Substitutions in an antibody against TonB

The target was the energy transducer TonB of Achromobacter pestifer, possibly a single domain of it: MAYAGQVKARIETALSTLDDTVTQRLRAAEPQAGAAQSWVARVWVDRHGTLSGLELDEQAGSAVERELRALLVGMPIGESPPEKLRLPIIMRLDWTEAPPPGNAEGTPPVVPH

The starting antibody Fv, with heavy (HC) and light (LC) chains each numbered sequentially, was: VH: QVQLVQSGAEVKKPGSSVKVSCKASGGSVRYLQISWVRQAPGQGLEWMGWINPIFNHANYAQKFQGRVIITADESSNTAYMELNSLKSEDTAVYYCAKFAFDDDPKKSGVESITLDIWGQGTMVTVSS VL: DIVLTQTPLSLPVSLGDQASISCRSSQSLSDEYGDILMHWYLQKPGQSPKLLIYKTSNRESGVPDRFSGSGSGTDFTLKISRVEAEDLGVYFCSQYDEDQQITFGAGTKLELK

Every structure and binding effect described here was predicted by computation, not measured.

The starting antibody served as the template for the first mutant, which had glutamine in place of HC Asn52. This CDR-H2 asparagine hydrogen-bonded to the backbone of TonB Leu71 and Val73 and lay against Gly74, where a helix gives way to a loop. The mutant was predicted to bind far more weakly, and it could not be placed reliably on the target. Glutamine keeps the amide but adds a methylene, which may have carried the group past its backbone partners.

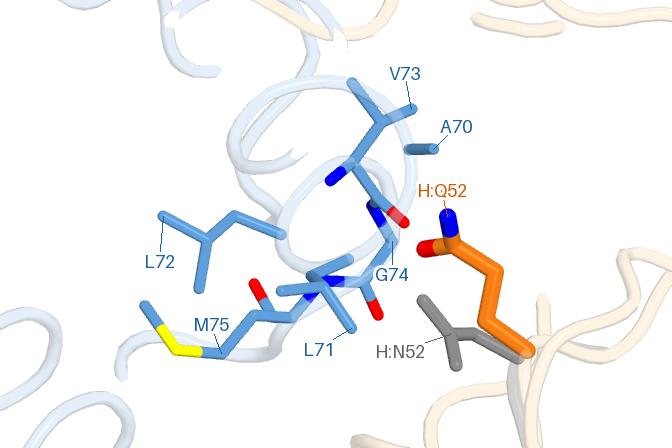
Glutamine in place of HC Asn52, overlaid on the template's pose near TonB Leu71, Val73 and Gly74, with the old side chain gray, the new one orange and the target blue. Each close-up shows one of several predicted models, with close polar atoms joined by dashes; the text follows the consensus of the predictions, so the two can differ.

The next mutant had asparagine in place of LC Tyr33, a CDR-L1 residue with no lasting hold on the target. Predicted binding was essentially unchanged. The asparagine found no steady partner either, although HC Pro105 came to rest against TonB Glu65. Apparently little depended on the aromatic ring.

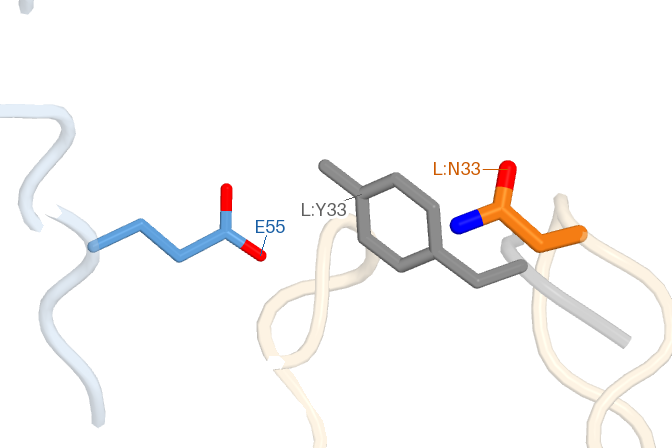
Asparagine in place of LC Tyr33, with TonB Glu55.

Isoleucine was then put in place of HC Asn52, the residue bonded to the TonB backbone at Leu71 and Val73. This mutant was predicted to bind much more weakly and gave no trustworthy pose. Isoleucine is close to asparagine in size, but its branched hydrocarbon cannot form hydrogen bonds, so it probably left those backbone groups unsatisfied.

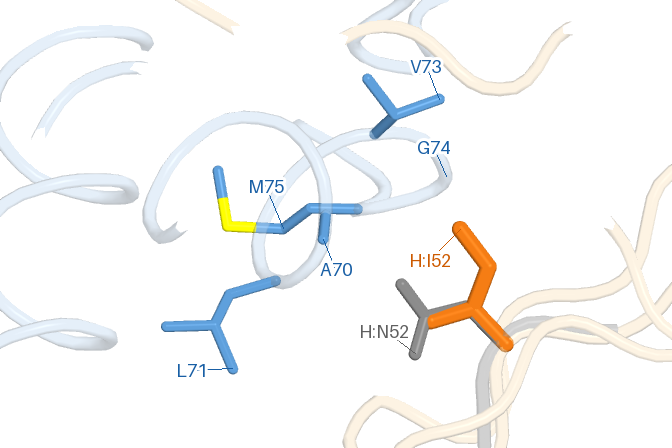
Isoleucine in place of HC Asn52, overlaid on the template's pose near TonB Leu71, Val73 and Gly74.

In CDR-H3, methionine was tried in place of HC Ser108, which only grazed TonB Trp44. The antibody was predicted to bind more weakly as a result. The methionine merely brushed TonB Glu55, so its extra bulk bought no real packing. Contacts this faint did not explain the loss.

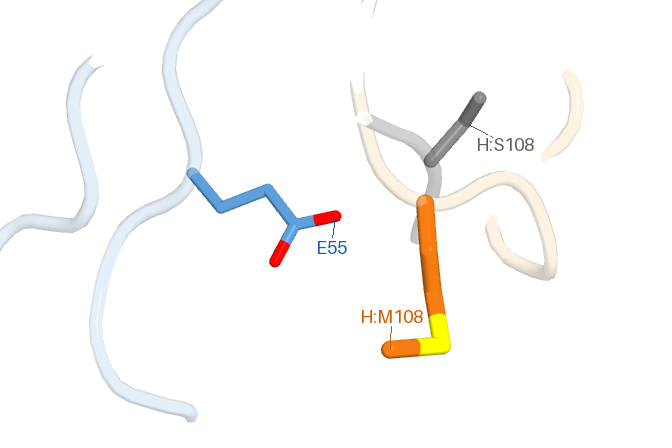
Methionine in place of HC Ser108, with TonB Glu55.

Serine in place of HC Asn52 set a small hydroxyl-bearing side chain where the amide had met the backbone of TonB Leu71 and Val73. The mutant was predicted to bind far more weakly, with no dependable arrangement of the complex. Polarity alone was evidently not enough. Serine is shorter than asparagine and probably could not reach the same partners.

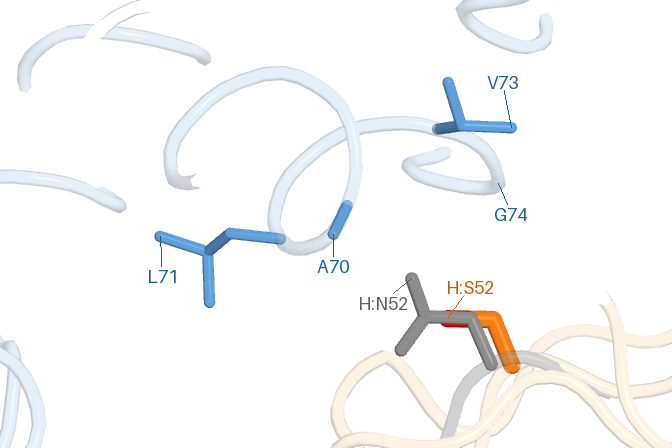
Serine in place of HC Asn52, with TonB Ala70, Leu71, Val73 and Gly74.

Another mutant carried phenylalanine in place of HC Asn52, presenting a ring where the asparagine had bonded to the target backbone and pressed on Gly74. It was predicted to bind much more weakly, and its position on TonB remained uncertain. Together, the substitutions here suggested that the site needed both the hydrogen bonding and the exact reach of asparagine. A backbone offers little flexibility to accommodate a partner of another shape.

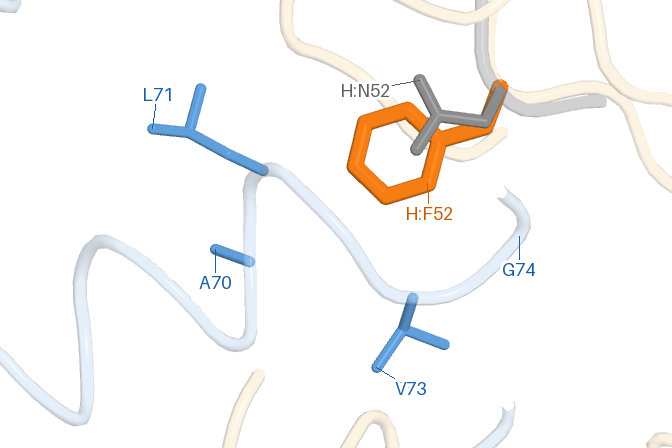
Phenylalanine in place of HC Asn52, overlaid on the template's pose near TonB Leu71, Val73 and Gly74.

Lysine in place of LC Tyr33 brought a positive charge to a position that had lacked steady contact. The mutant was predicted to bind about as tightly as the template. The lysine formed a salt bridge with TonB Glu55 but also sat near the like-charged TonB Arg42. Attraction and repulsion may have canceled, or this peripheral position may simply have counted for little.

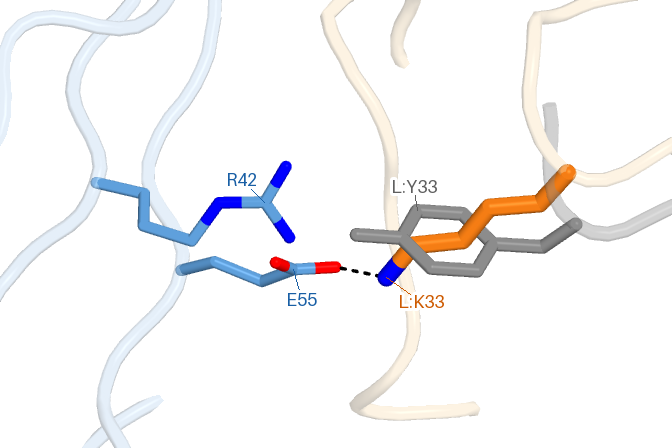
Lysine in place of LC Tyr33, with TonB Arg42 and Glu55.

Proline was introduced in place of HC Glu111, a CDR-H3 residue that lay against TonB Arg69 and Val73 and formed a salt bridge with the arginine. This mutant was predicted to bind more tightly and became the template. Proline gave up the salt bridge but kept both packing contacts. Along the same loop, HC Asp103 gained a salt bridge with TonB Arg66, HC Gly109 a backbone-to-backbone hydrogen bond with TonB Leu54, and HC Val110 a contact with TonB Trp44. Because proline restricts the backbone, it may have held the loop in a shape that fitted the target, repaying the lost charge pair.

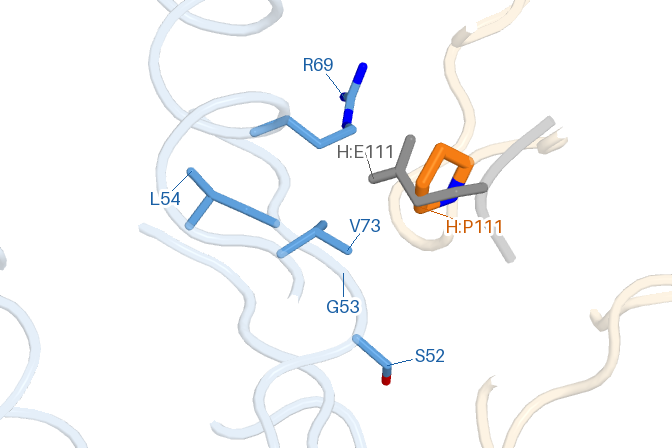
Proline in place of HC Glu111, with TonB Leu54, Arg69 and Val73.

On this template, leucine was tested in place of HC Phe55, whose ring projected from CDR-H2 onto TonB Ala14, Leu72, Met75 and Pro76. The mutant was predicted to bind far more weakly, and no convincing complex emerged. Leucine is also hydrophobic, but it is smaller and lacks a flat face, so it probably could not cover this broad nonpolar patch.

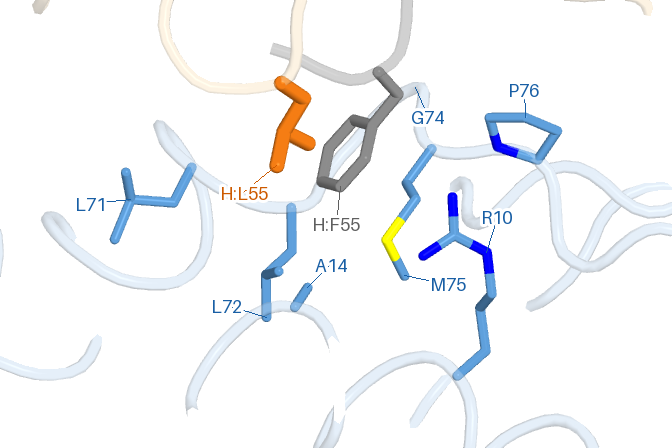
Leucine in place of HC Phe55, with TonB Ala14, Leu72, Met75 and Pro76.

Next came isoleucine in place of HC Gly109, whose backbone hydrogen-bonded to the backbone of TonB Leu54 and to TonB Arg69. The antibody was predicted to bind much more weakly. Isoleucine packed against TonB Trp44, but both hydrogen bonds disappeared. HC Val110 also lost its contact with Trp44, HC Lys107 its packing on TonB Glu55, and HC Pro111 its contact with TonB Val73. The loop may have relied on glycine's small size and backbone freedom to settle against the target.

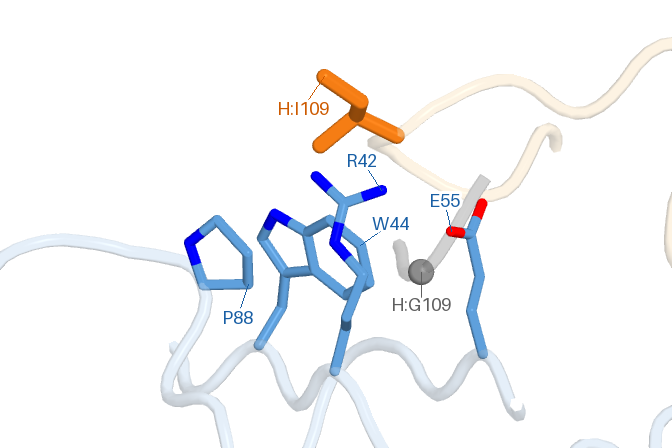
Isoleucine in place of HC Gly109, with TonB Trp44 and Glu55.

One residue further along, serine was put in place of HC Val110, which rested on Trp44 in a strand of TonB. This mutant was predicted to bind far more weakly. The serine scarcely reached Trp44 or Glu55 of the target. HC Lys107 no longer packed on Glu55, LC Tyr33 lost a hydrogen bond it had made to Glu55 in this template, and LC Gln100 lost one to the TonB Thr50 backbone. Valine's methyl groups suit an indole ring better than a hydroxyl does, and that contact probably steadied the surrounding ones.

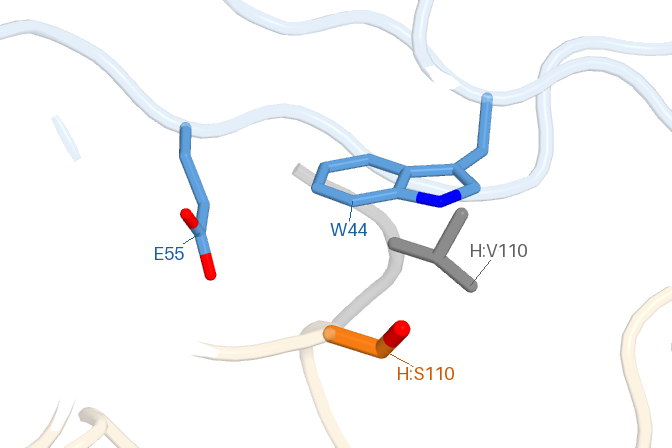
Serine in place of HC Val110, with TonB Trp44 and Glu55.

Back in CDR-H2, arginine was tried in place of HC Ile54, which packed against TonB Leu71. The mutant was predicted to bind more tightly, and it took over as the template. The arginine hydrogen-bonded to the backbone of TonB Ala14 and Leu71, both in helices. Its long side chain and multiple donors seemed well suited to reaching separate carbonyl oxygens. HC Gln33 gained a hydrogen bond to the TonB Val73 backbone, while HC Phe101 and HC Asp102 made new contacts with TonB Arg69. These gains apparently outweighed the loss of contacts between HC Trp50 and Val73, HC Asn52 and Leu71, and HC Phe55 and Ala14.

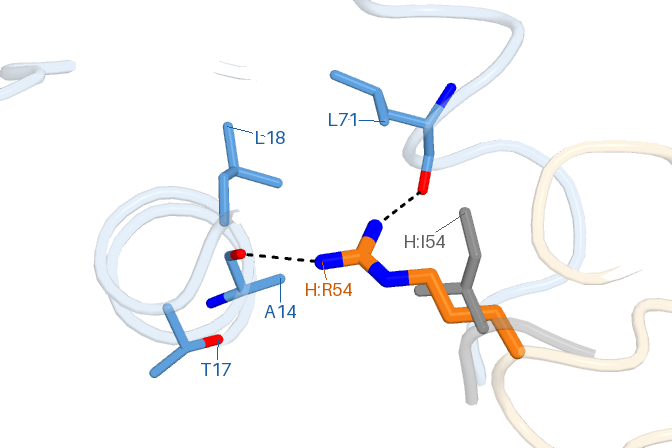
Arginine in place of HC Ile54, with TonB Ala14, Thr17, Leu18 and Leu71.

Arginine was also tested in place of LC Gln100. This CDR-L3 glutamine hydrogen-bonded to TonB Asp46 and to the backbone of Thr50 and Leu51, and it lay against Ser52. The mutant was predicted to bind much more weakly. The arginine packed against TonB His48 and made none of the old bonds. The antibody shifted, and despite some new contacts, HC Gln33 lost its bond to TonB Ala70 while HC Trp50 and HC Asn52 left TonB Gly74. An amide can both donate and accept hydrogen bonds, and the longer, donor-only arginine probably did not fit that network.

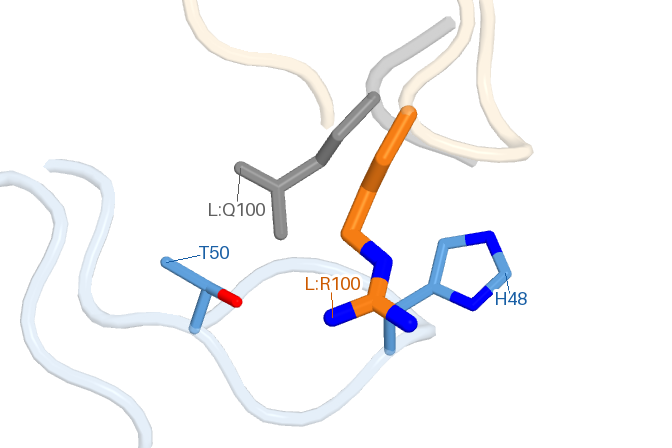
Arginine in place of LC Gln100, with TonB His48 and Thr50.

Proline was then put in place of HC Gly109, which in the current template only skimmed TonB Glu55. The mutant was predicted to bind more weakly. Proline packed against TonB Trp44 and Glu55 and made a backbone hydrogen bond with Leu54, but the whole antibody moved. HC Tyr31 gained contacts with TonB Asp19, whereas HC Gln33 lost its bond to Ala70, HC Trp50 left Gly74, and HC Asn52 switched its bond from Val73 to Gly74. As with isoleucine, a side chain here seemed to gain local contact at the expense of the wider fit.

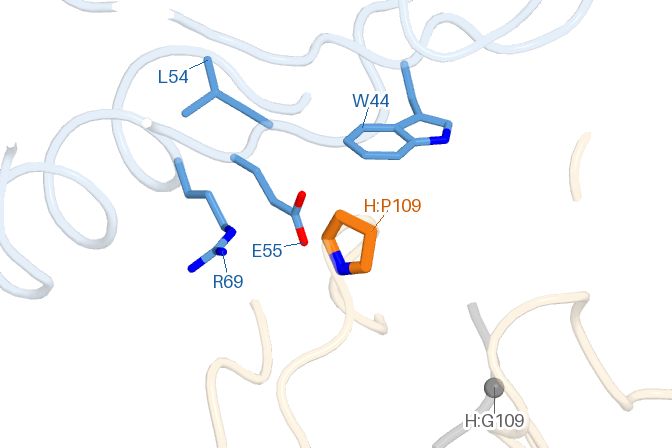
Proline in place of HC Gly109, with TonB Trp44, Leu54, Glu55 and Arg69.

Phenylalanine in place of HC Tyr31 removed a single hydroxyl from CDR-H1. The tyrosine had hydrogen-bonded to TonB Asp19 and packed against Val22 and Leu71. This mutant was predicted to bind far more weakly. The ring now lay against TonB Thr21, Val22 and Arg25. HC Arg30 picked up a salt bridge with Asp19, but HC Arg54 lost both of its hydrogen bonds to the target backbone. The hydroxyl had probably anchored the ring, and with it the neighboring part of the interface.

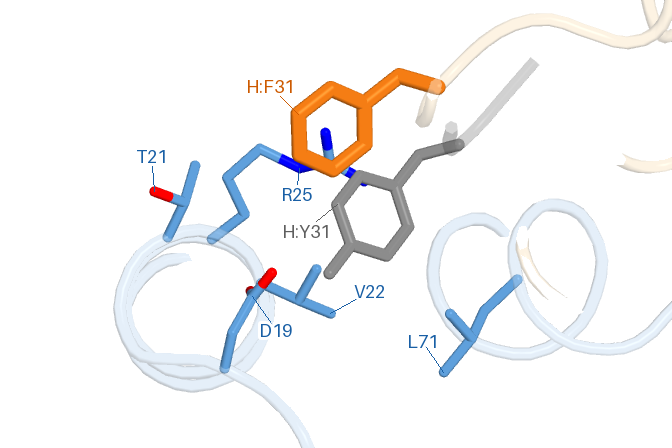
Phenylalanine in place of HC Tyr31, with TonB Asp19, Thr21, Val22, Arg25 and Leu71.

Isoleucine was introduced in place of LC Tyr33, which in this template leaned on TonB Pro88. The substitution made no appreciable difference to predicted binding. Isoleucine had no steady contact with the target, while HC Phe55 regained its contact with TonB Ala14. Since asparagine and lysine had also been tolerated, the position seemed to contribute little.

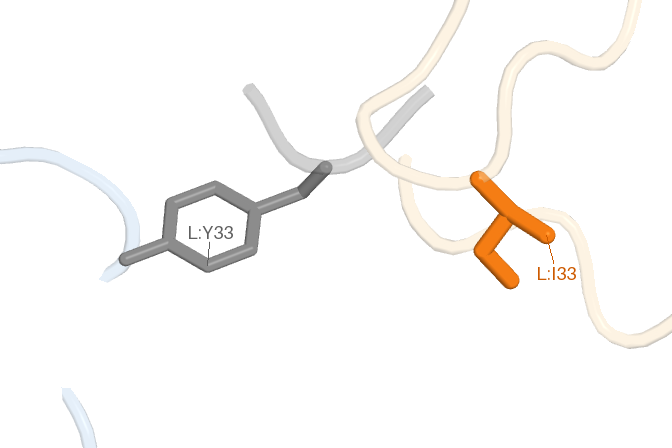
Isoleucine in place of LC Tyr33, with no TonB residue near enough to be drawn.

Glycine was tried in place of HC Lys107, which packed against TonB Glu55 and formed a salt bridge with TonB Glu65. The antibody was predicted to bind more weakly. Glycine kept only a glancing contact with Glu55, and HC Gln33 lost its bond to the TonB Val73 backbone. Some new packing elsewhere did not compensate, probably because this acidic surface favored a long, positively charged side chain.

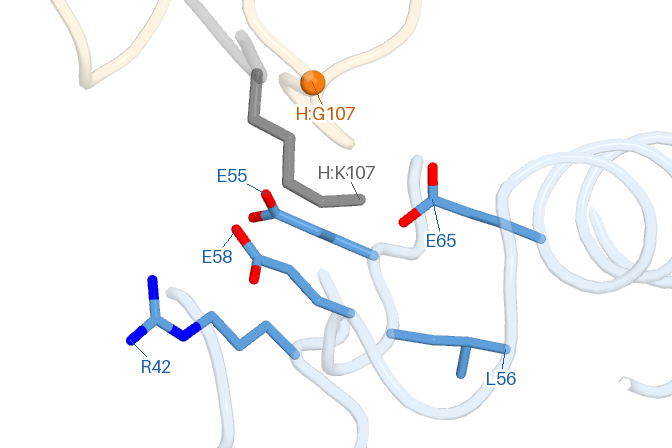
Glycine in place of HC Lys107, with TonB Glu55, Glu58 and Glu65.

The best design thus carried proline in place of HC Glu111 and arginine in place of HC Ile54. It was predicted to bind far more tightly than the starting antibody, through a confidently modeled interface.

Its sequence was: VH: QVQLVQSGAEVKKPGSSVKVSCKASGGSVRYLQISWVRQAPGQGLEWMGWINPRFNHANYAQKFQGRVIITADESSNTAYMELNSLKSEDTAVYYCAKFAFDDDPKKSGVPSITLDIWGQGTMVTVSS VL: DIVLTQTPLSLPVSLGDQASISCRSSQSLSDEYGDILMHWYLQKPGQSPKLLIYKTSNRESGVPDRFSGSGSGTDFTLKISRVEAEDLGVYFCSQYDEDQQITFGAGTKLELK

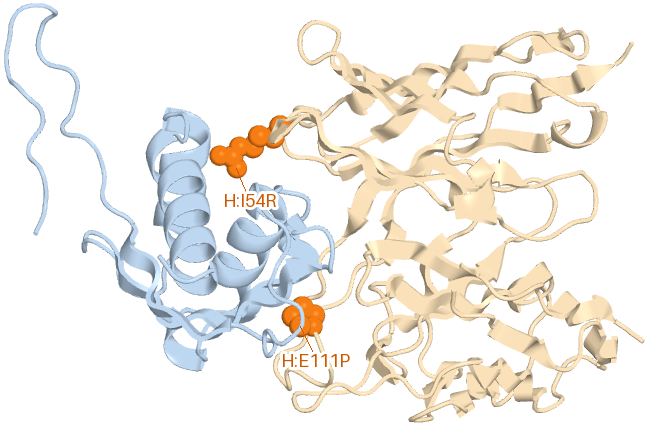
The final complex, with TonB pale blue, the antibody pale orange and the substituted side chains as orange spheres.

The predictions favored a binder that met the exposed backbone of TonB with precisely sized polar groups: asparagine at HC 52 for Val73, arginine at HC 54 for Ala14 and Leu71, and glutamine at LC 100 for Thr50 and Leu51, along with the Asp46 side chain. They also favored tyrosine at HC 31, with its hydroxyl on TonB Asp19, and a broad aromatic ring at HC 55 over TonB Met75 and Pro76. In CDR-H3, the preferred residues were lysine at HC 107 near TonB Glu55 and Glu65, glycine at HC 109, and nonpolar valine and proline at HC 110 and 111, both resting on TonB Trp44 in the final model. LC 33 accepted varied chemistry. The changes to avoid were resizing the amides, stripping the hydroxyl from HC Tyr31, shrinking the side chains at HC 55, 107 or 110, and adding bulk at HC 108 or 109.